Reading a helical binder against DUF3144, one replacement at a time

The most distinctive residue of this site is a phenylalanine that the target shows on a helix, with greasy neighbors beside it and acidic side chains further along. A binder here has to cover the grease and answer the acids. The target is a DUF3144 domain-containing protein from Alphaproteobacteria, and the binder is a 69-residue minibinder.

Target: MPDDIDNLNRKSRRAAAKTEGALDTMAFLKLADKFIDVANRENRNIKASDVHMAFLFAAARYNAHVAKNVLDVDNHEVFVKEMAEQYKEMLRQHLGDESLEPKQEKPAAKPSKPEDFLAD
Starting binder: QDDYFRLRGNSRERLRRREPQAAHFLMRLLSIIVRHLARRGGRGHNSARVAELVRQLIRARRRMRRLLQ

Predicted starting complex, target first:
């Protein structure tokens, strides 16, 4: 029985460290779905395009708070560029997801202005 | 209201189908966070947080490799 108490303490600390702050892939998906559920609920009384714009504003504001106050990011512009690139890639992949297709035909897309969301 | 996030088979199978994509982006987002914390890691107050995020990143990379095989 050497180390029984010490071994239990190490197991307890590793279990806590393993779960503390850990966000596994399924928890990540479920959390994202919770935010989508809120947007869907608001969409009962508010146009989806307005909900979408408020969602984008809120995400940017919350993420800026996290970058400044939780992560203490030093170079804000590098952080902005890196996060914006990930958002662009996520958006492109979701736009290619067939489960999001509308039932009707998509128009040829109005090719007049789609690039303004990340122009600096 | 479409409940479009619940209508593709049962919810467990739907989540499993999306898991590789989520692991991919979670890994990339964690990598960004870890790099920024490591750049500031000389301050001391971030070292335990950086170690935890690195462990999360390693777990996410392992999960992604298993899901993509």

The phenylalanine is the target's F28. Binder helix 1 runs over it: A22 and L26 pack on F28, F25 on E89, M90 and Q93, and I33 and L37 on L71. R35 pairs with the target's E82, and R40 with D72 and D74. Helix 2 lies mostly at the edge. Every structure and every ranking here comes from computation, not from a laboratory measurement. Each design is compared with the best so far, called the template, and supplants it only by ranking better.

What happens when two helix 1 positions away from the contacts change together, L7T/H24Y?

Prediction: the design ranks better, and T7 and Y24 enter the template. Neither position has a steady target contact before or after. The pose shifts, F5 gains packing on the target's L100, and E19 loses T25. These contacts don't clearly explain the gain, and the two replacements can't be separated.

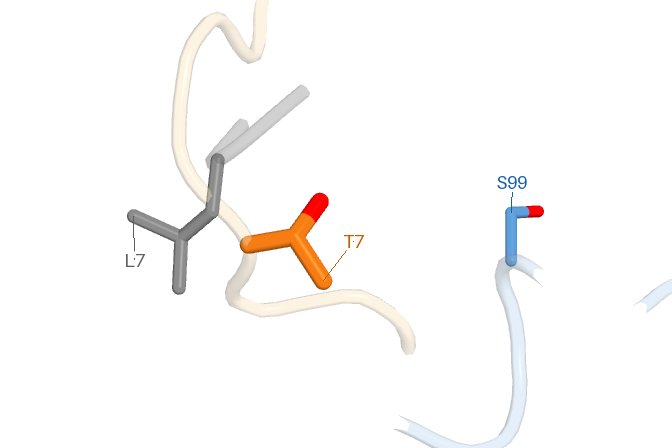
Close-up of L7T near the target's S99, with the old side chain in gray, the new one in orange and the target in blue. Throughout, dashed lines are the polar contacts of just the one model drawn; the description keeps to bonds found in a majority of the models.

R63 sits on helix 2, at the edge of the site near T25. Does reversing its charge, R63E, matter?

Prediction: there is no clear change in rank, so R63 stays. Arginine and glutamate both only graze the target's T25. The pose shifts a little and E19 regains its packing on T25. A side chain with so little contact probably has little to lose.

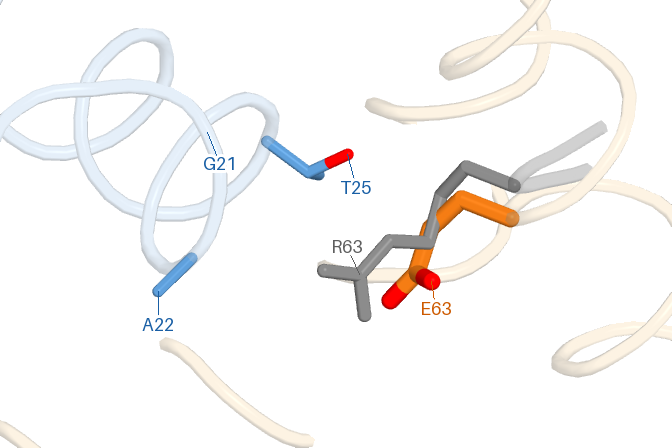
Close-up of R63E with the target's G21, A22 and T25.

Now the same replacement returns in company: L26M/I33F on helix 1, H45R in the loop and R63E on helix 2. Is the combination any different?

Prediction: it is computed to be favorable, and all four replacements join the template. M26 keeps F28 but gives up D24. F33 keeps L71 and adds F79 and M83, perhaps because a larger aromatic side chain covers more of this greasy patch. R45 has no steady contact, and E63 still only grazes the target. R63E alone was neutral, but which of the others helps remains open.

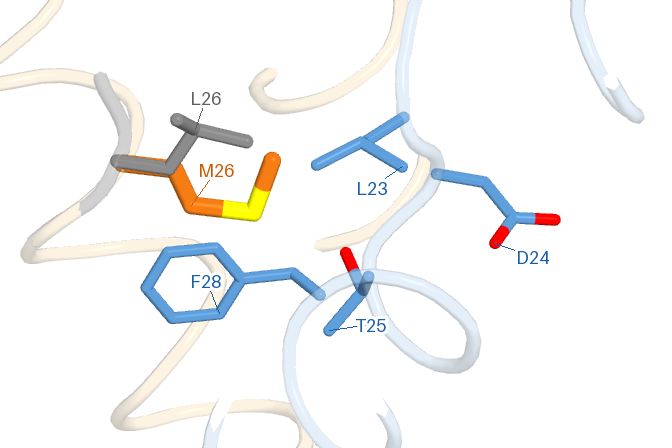
Close-up of L26M with the target's L23, D24, T25 and F28.

If a bigger ring can sit at 33, can one also sit at 37, a turn further along helix 1? The replacement is L37F.

Prediction: the design ranks worse. F37 packs on the target's L71, just as L37 does, so the added bulk earns no new partner. Meanwhile I32 loses Q86 and R49 loses its hydrogen bond to the backbone of V70. The larger side chain may disturb its neighbors.

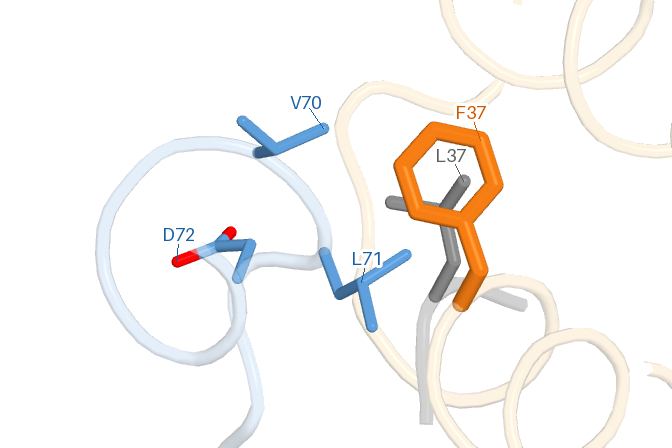
Close-up of L37F with the target's V70, L71 and D72.

What follows from D2G/F25H/R55E/Q56W, which touches the N-terminal loop, the middle of helix 1 and two places on helix 2?

Prediction: binding is predicted to weaken. H25 keeps all three partners of F25 (E89, M90 and Q93) and adds a hydrogen bond to Q93. W56, however, loses the packing of Q56 on the target's A22, and N46 and R49 lose hydrogen bonds to D72 and to the backbone of V70. The losses lie mostly away from position 25, but four replacements came together.

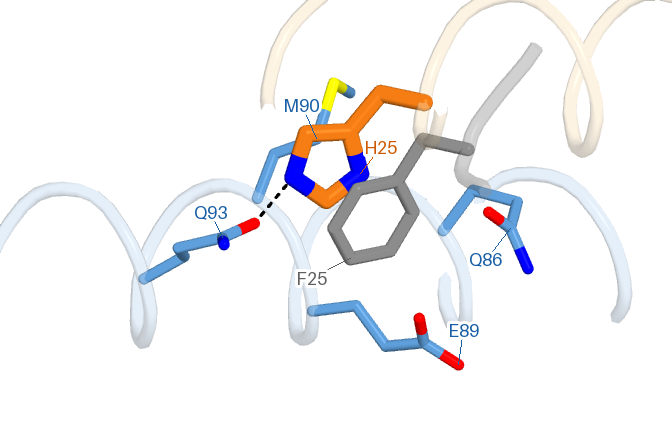
Close-up of F25H with the target's Q86, E89, M90 and Q93.

Four helix 1 positions change next: Y4E/R6A near the start, H36Y/R40N toward the end. Can the site absorb this?

Prediction: the design ranks far worse. Y36 keeps V73, F79 and E82 but loses V78. N40 swaps the salt bridges of R40 to D72 and D74 for a hydrogen bond to the backbone of D72. I32 and F33 both lose F79, and that lost greasy packing may contribute. No single replacement can be blamed.

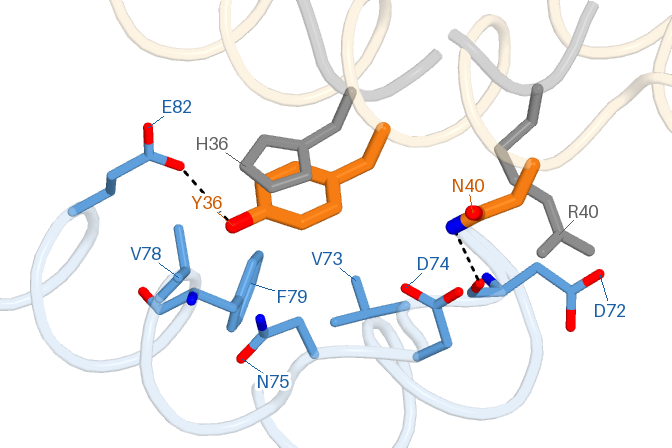
Close-up of H36Y and R40N with the target's D72, V73, D74, N75, V78, F79 and E82.

Taken alone, how much does the arginine at 40 matter? Try R40H.

Prediction: predicted affinity holds about level, and the template keeps R40. H40 still packs on D72, but the contact with D74 and both salt bridges are gone. These charge pairs, exposed at the end of the site, may be worth less than they look.

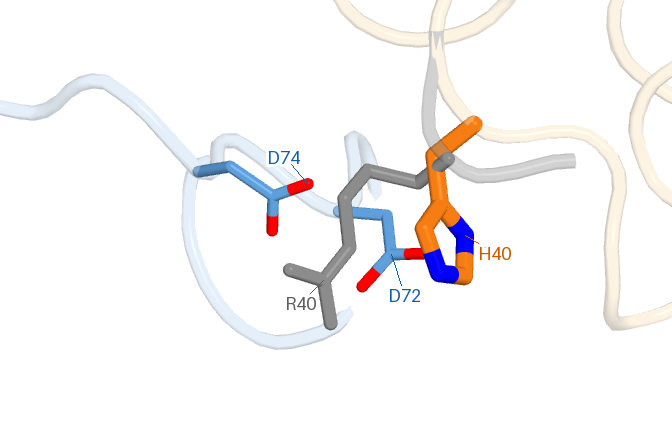
Close-up of R40H with the target's D72 and D74.

F5, near the start of helix 1, packs on the target's I36 and L100. Is its ring needed, or will F5M do?

Prediction: the design ranks about the same. M5 only grazes N40, but the binder's Y4 takes over both I36 and L100. That substitution by a neighbor probably cushions the loss.

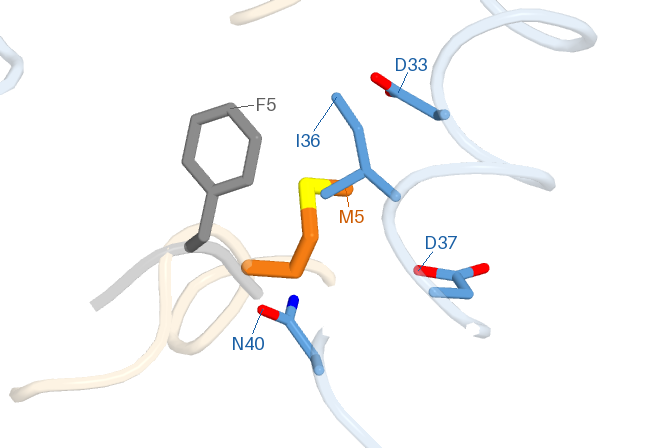
Close-up of F5M, the old binder laid onto the new pose, with the target's D33, I36, D37 and N40.

E63 now lies close to the target's D24, an acid near an acid. Does removing the charge with E63Q help?

Prediction: it is computed to be neutral. Q63 hydrogen-bonds to T25 and packs on it, where E63 only grazes it, while E19 trades its packing on T25 for a hydrogen bond. The contacts improve on paper without a matching change in rank.

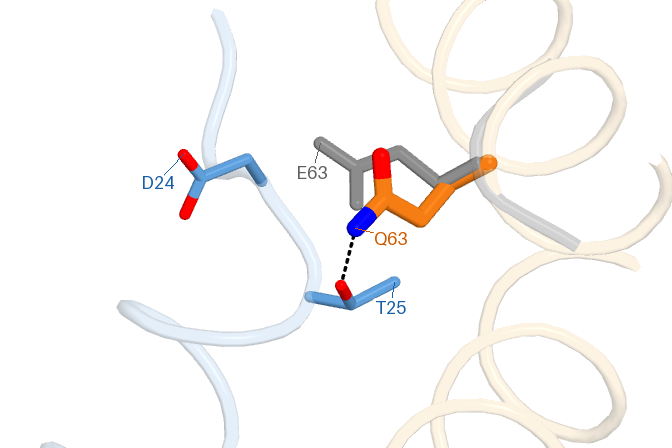
Close-up of E63Q with the target's D24 and T25.

What if greasy side chains replace charged ones, with R14K/L37F/R40M on helix 1 and E63L on helix 2?

Prediction: predicted affinity decreases. M40 packs on D72 but cannot pair with an acid, L63 finds L23, and K14 loses a faint contact with D33. F37 again adds nothing beyond L71, and I32 again loses Q86. Since L37F also ranked worse alone, it is a likely contributor, though not a proven sole cause.

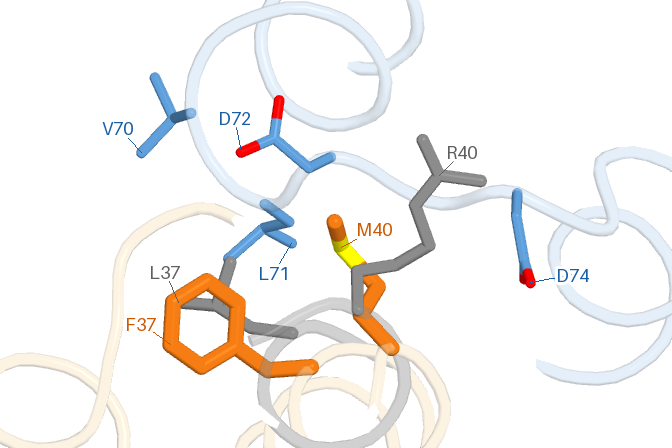
Close-up of R40M and L37F with the target's V70, L71, D72 and D74.

Y4F takes a single hydroxyl off a side chain near the start of helix 1. Does the site notice?

Prediction: no clear change. Y4 merely grazes the target's K103, and F4 has no steady contact. R59 also loses its salt bridge with the target's E20. So peripheral a contact probably carries little weight.

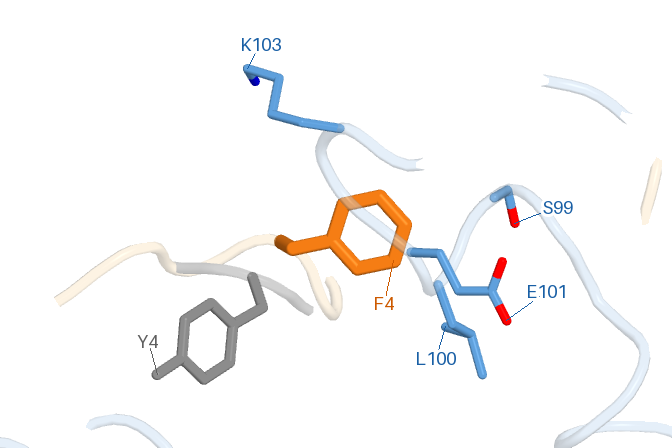
Close-up of Y4F with the target's S99, L100, E101 and K103.

F25 lies beside the acidic E89. Would a positive charge, F25K, suit the spot better?

Prediction: the design ranks far worse. K25 does gain a salt bridge with E89 and a hydrogen bond to Q86, but it keeps packing only on M90. The pose shifts, and L15 loses M26 while R18 loses L29. Here the aromatic packing probably outweighs the new charge pair.

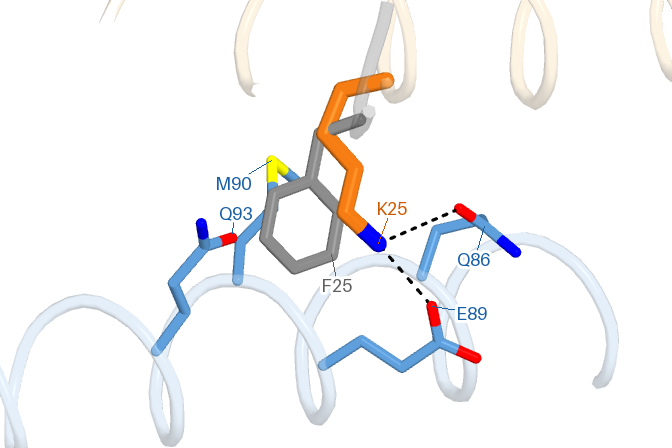
Close-up of F25K with the target's Q86, E89, M90 and Q93.

How well does the first half of helix 1 take modest changes, R6Q/L15M/E19D, with R59M added on helix 2?

Prediction: binding is predicted to weaken greatly. M15 keeps L29 but loses M26 and K30. D19, one carbon shorter than E19, gives up T25 and M26 and only grazes L29. F5 loses I36 and L100 as the pose shifts. Lost packing around M26 is a plausible reason, but the replacements can't be ranked against each other.

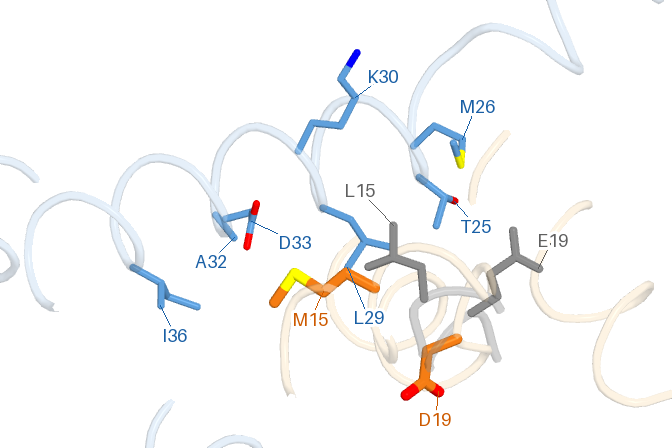
Close-up of L15M and E19D with the target's T25, M26, L29, K30, A32, D33 and I36.

Two arginines and a glutamate on helix 1 lose their charges in R18N/E19Q/R28A, and E63R reverses one on helix 2. What is the cost?

Prediction: the design ranks far worse. N18 keeps L29 but loses the salt bridge with D33, and A28 keeps Q86 but loses the one with E89. Q19 holds its packing on T25 and M26, and R63 touches nothing steadily. Losing two positive charges against an acidic target may explain part of the drop.

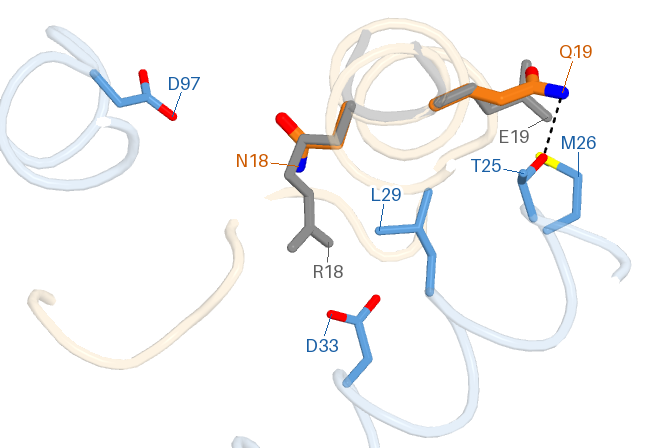
Close-up of E19Q and R18N with the target's T25, M26, L29, D33 and D97.

Histidine returns at 25, now with only R49K beside it: F25H/R49K. Is it tolerated?

Prediction: the design ranks level with the template. H25 again keeps E89, M90 and Q93 and bonds to Q93, while K49 loses the hydrogen bond to the backbone of V70. Histidine is also aromatic, which may be why it does better here than lysine.

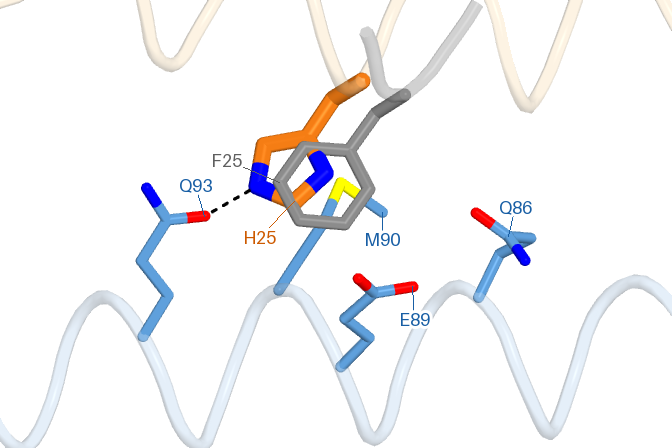
Close-up of F25H with the target's Q86, E89, M90 and Q93.

A60, on helix 2, has no steady target contact. Does a slightly larger greasy side chain, A60V, change anything?

Prediction: the design ranks better, and V60 joins the template. V60 only grazes T25, while Y24 loses E89 and R59 loses E20. The contacts don't account for the gain, though it belongs to this one replacement.

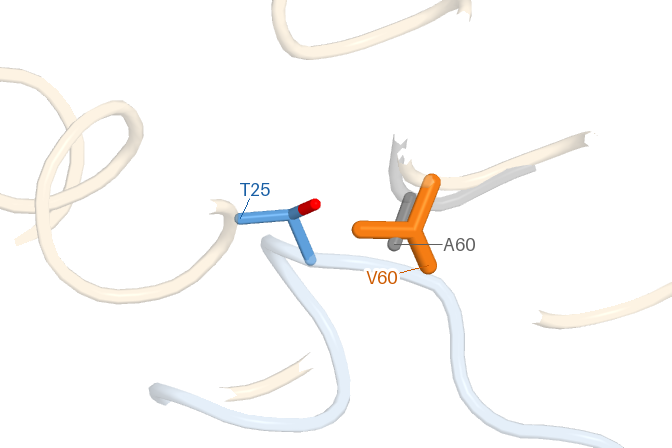
Close-up of A60V with the target's T25.

R6 grazes the target's S99 from the start of helix 1. Is anything lost with R6T?

Prediction: predicted affinity barely moves. T6 has no steady contact, Y4 loses N40, and Y24 and E63 pick up packing on E89 and T25. Such a faint contact is probably cheap to give up.

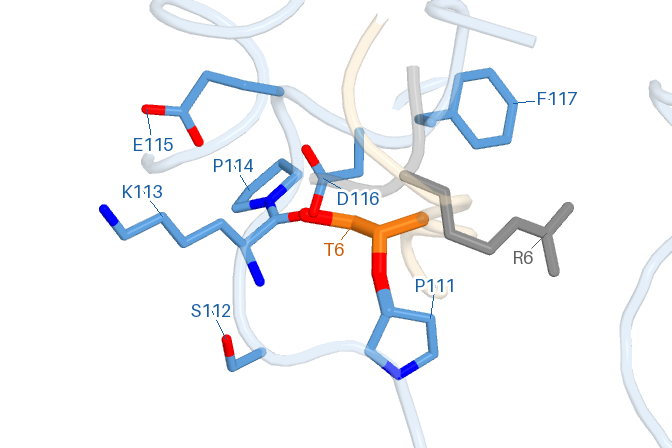
Close-up of R6T, the old binder laid onto the new pose, with the target's P111, S112, K113, P114, E115, D116 and F117.

Q21 hydrogen-bonds to the target's Q93. Can a greasy side chain, Q21M, stand in?

Prediction: it is computed to be neutral. M21 packs on Q93 and H94 instead, and R18 moves its salt bridge from D97 to D33. One kind of contact seems to pay for the other.

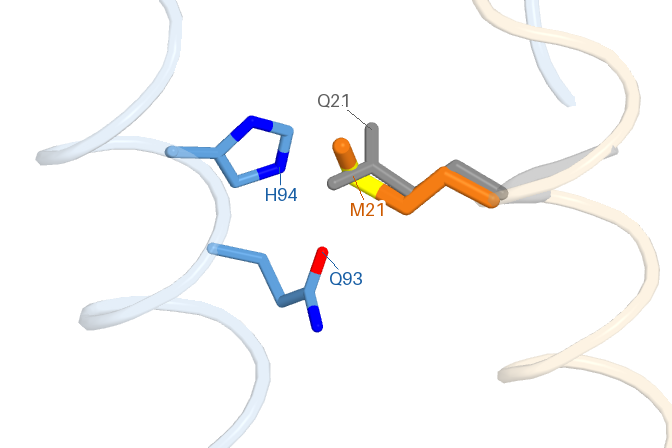
Close-up of Q21M with the target's Q93 and H94.

Last on helix 1, D3N/L29F puts a ring where L29 packs on M83 and Q86. Does the extra size pay?

Prediction: the design ranks about the same, and the template stands. F29 keeps both partners and adds M90, and N3 only grazes N43. The wider packing brings no predicted gain, perhaps because leucine already fills the spot well enough.

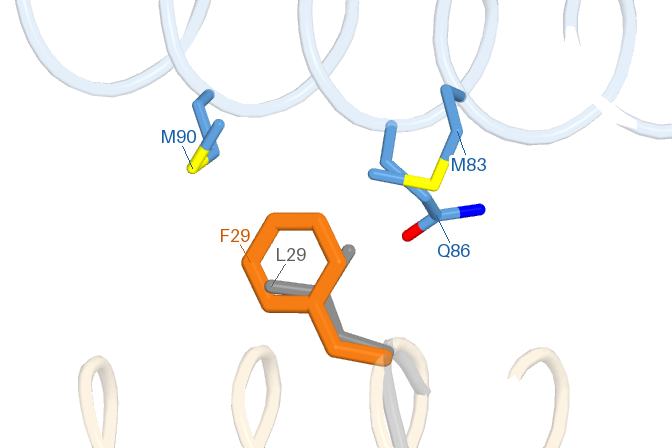
Close-up of L29F with the target's M83, Q86 and M90.

The best design is therefore the template with V60. It carries L7T/H24Y/L26M/I33F/H45R/A60V/R63E, ranks far better than the start, and has a confidently modelled interface.

Final binder: QDDYFRTRGNSRERLRRREPQAAYFMMRLLSIFVRHLARRGGRGRNSARVAELVRQLIRVRREMRRLLQ

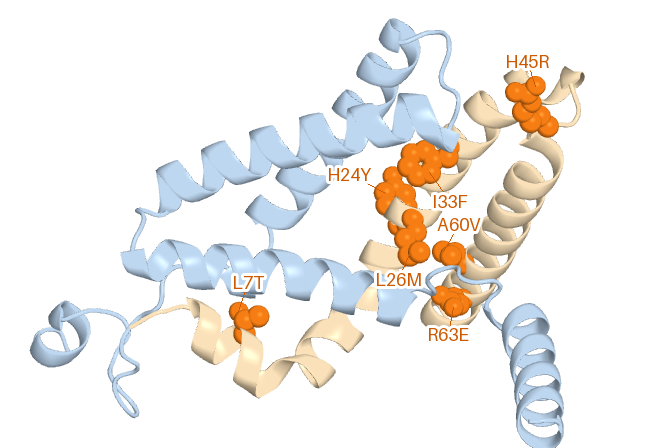
The whole final complex, target pale blue and binder pale orange, with the side chains that differ from the start as orange spheres.

What does this target want from a binder? The predictions favor a helix with a greasy face and positive charges around it. At 25, facing E89, M90 and Q93, they favor an aromatic side chain: phenylalanine, with histidine tolerated beside R49K, but not lysine. At 37, against L71, they favor leucine over phenylalanine. At 29, leucine and phenylalanine look equivalent. M26 and F33 belong to a favorable set, against F28 and against L71, F79 and M83, but neither is proven alone.

Among the charges, R18 and R28 answer the target's acids, and losing both coincides with a large predicted drop, in mixed company. R40 can become histidine without clear cost. L15 and E19 also look worth keeping, though they were only changed in groups. At the edges, positions 4, 5, 6, 21 and 63 accept single replacements with little predicted effect, while valine at 60 helps for reasons the contacts don't show. The things to avoid are trading central aromatic packing for a charge, adding bulk at 37, and stripping several contacts at once.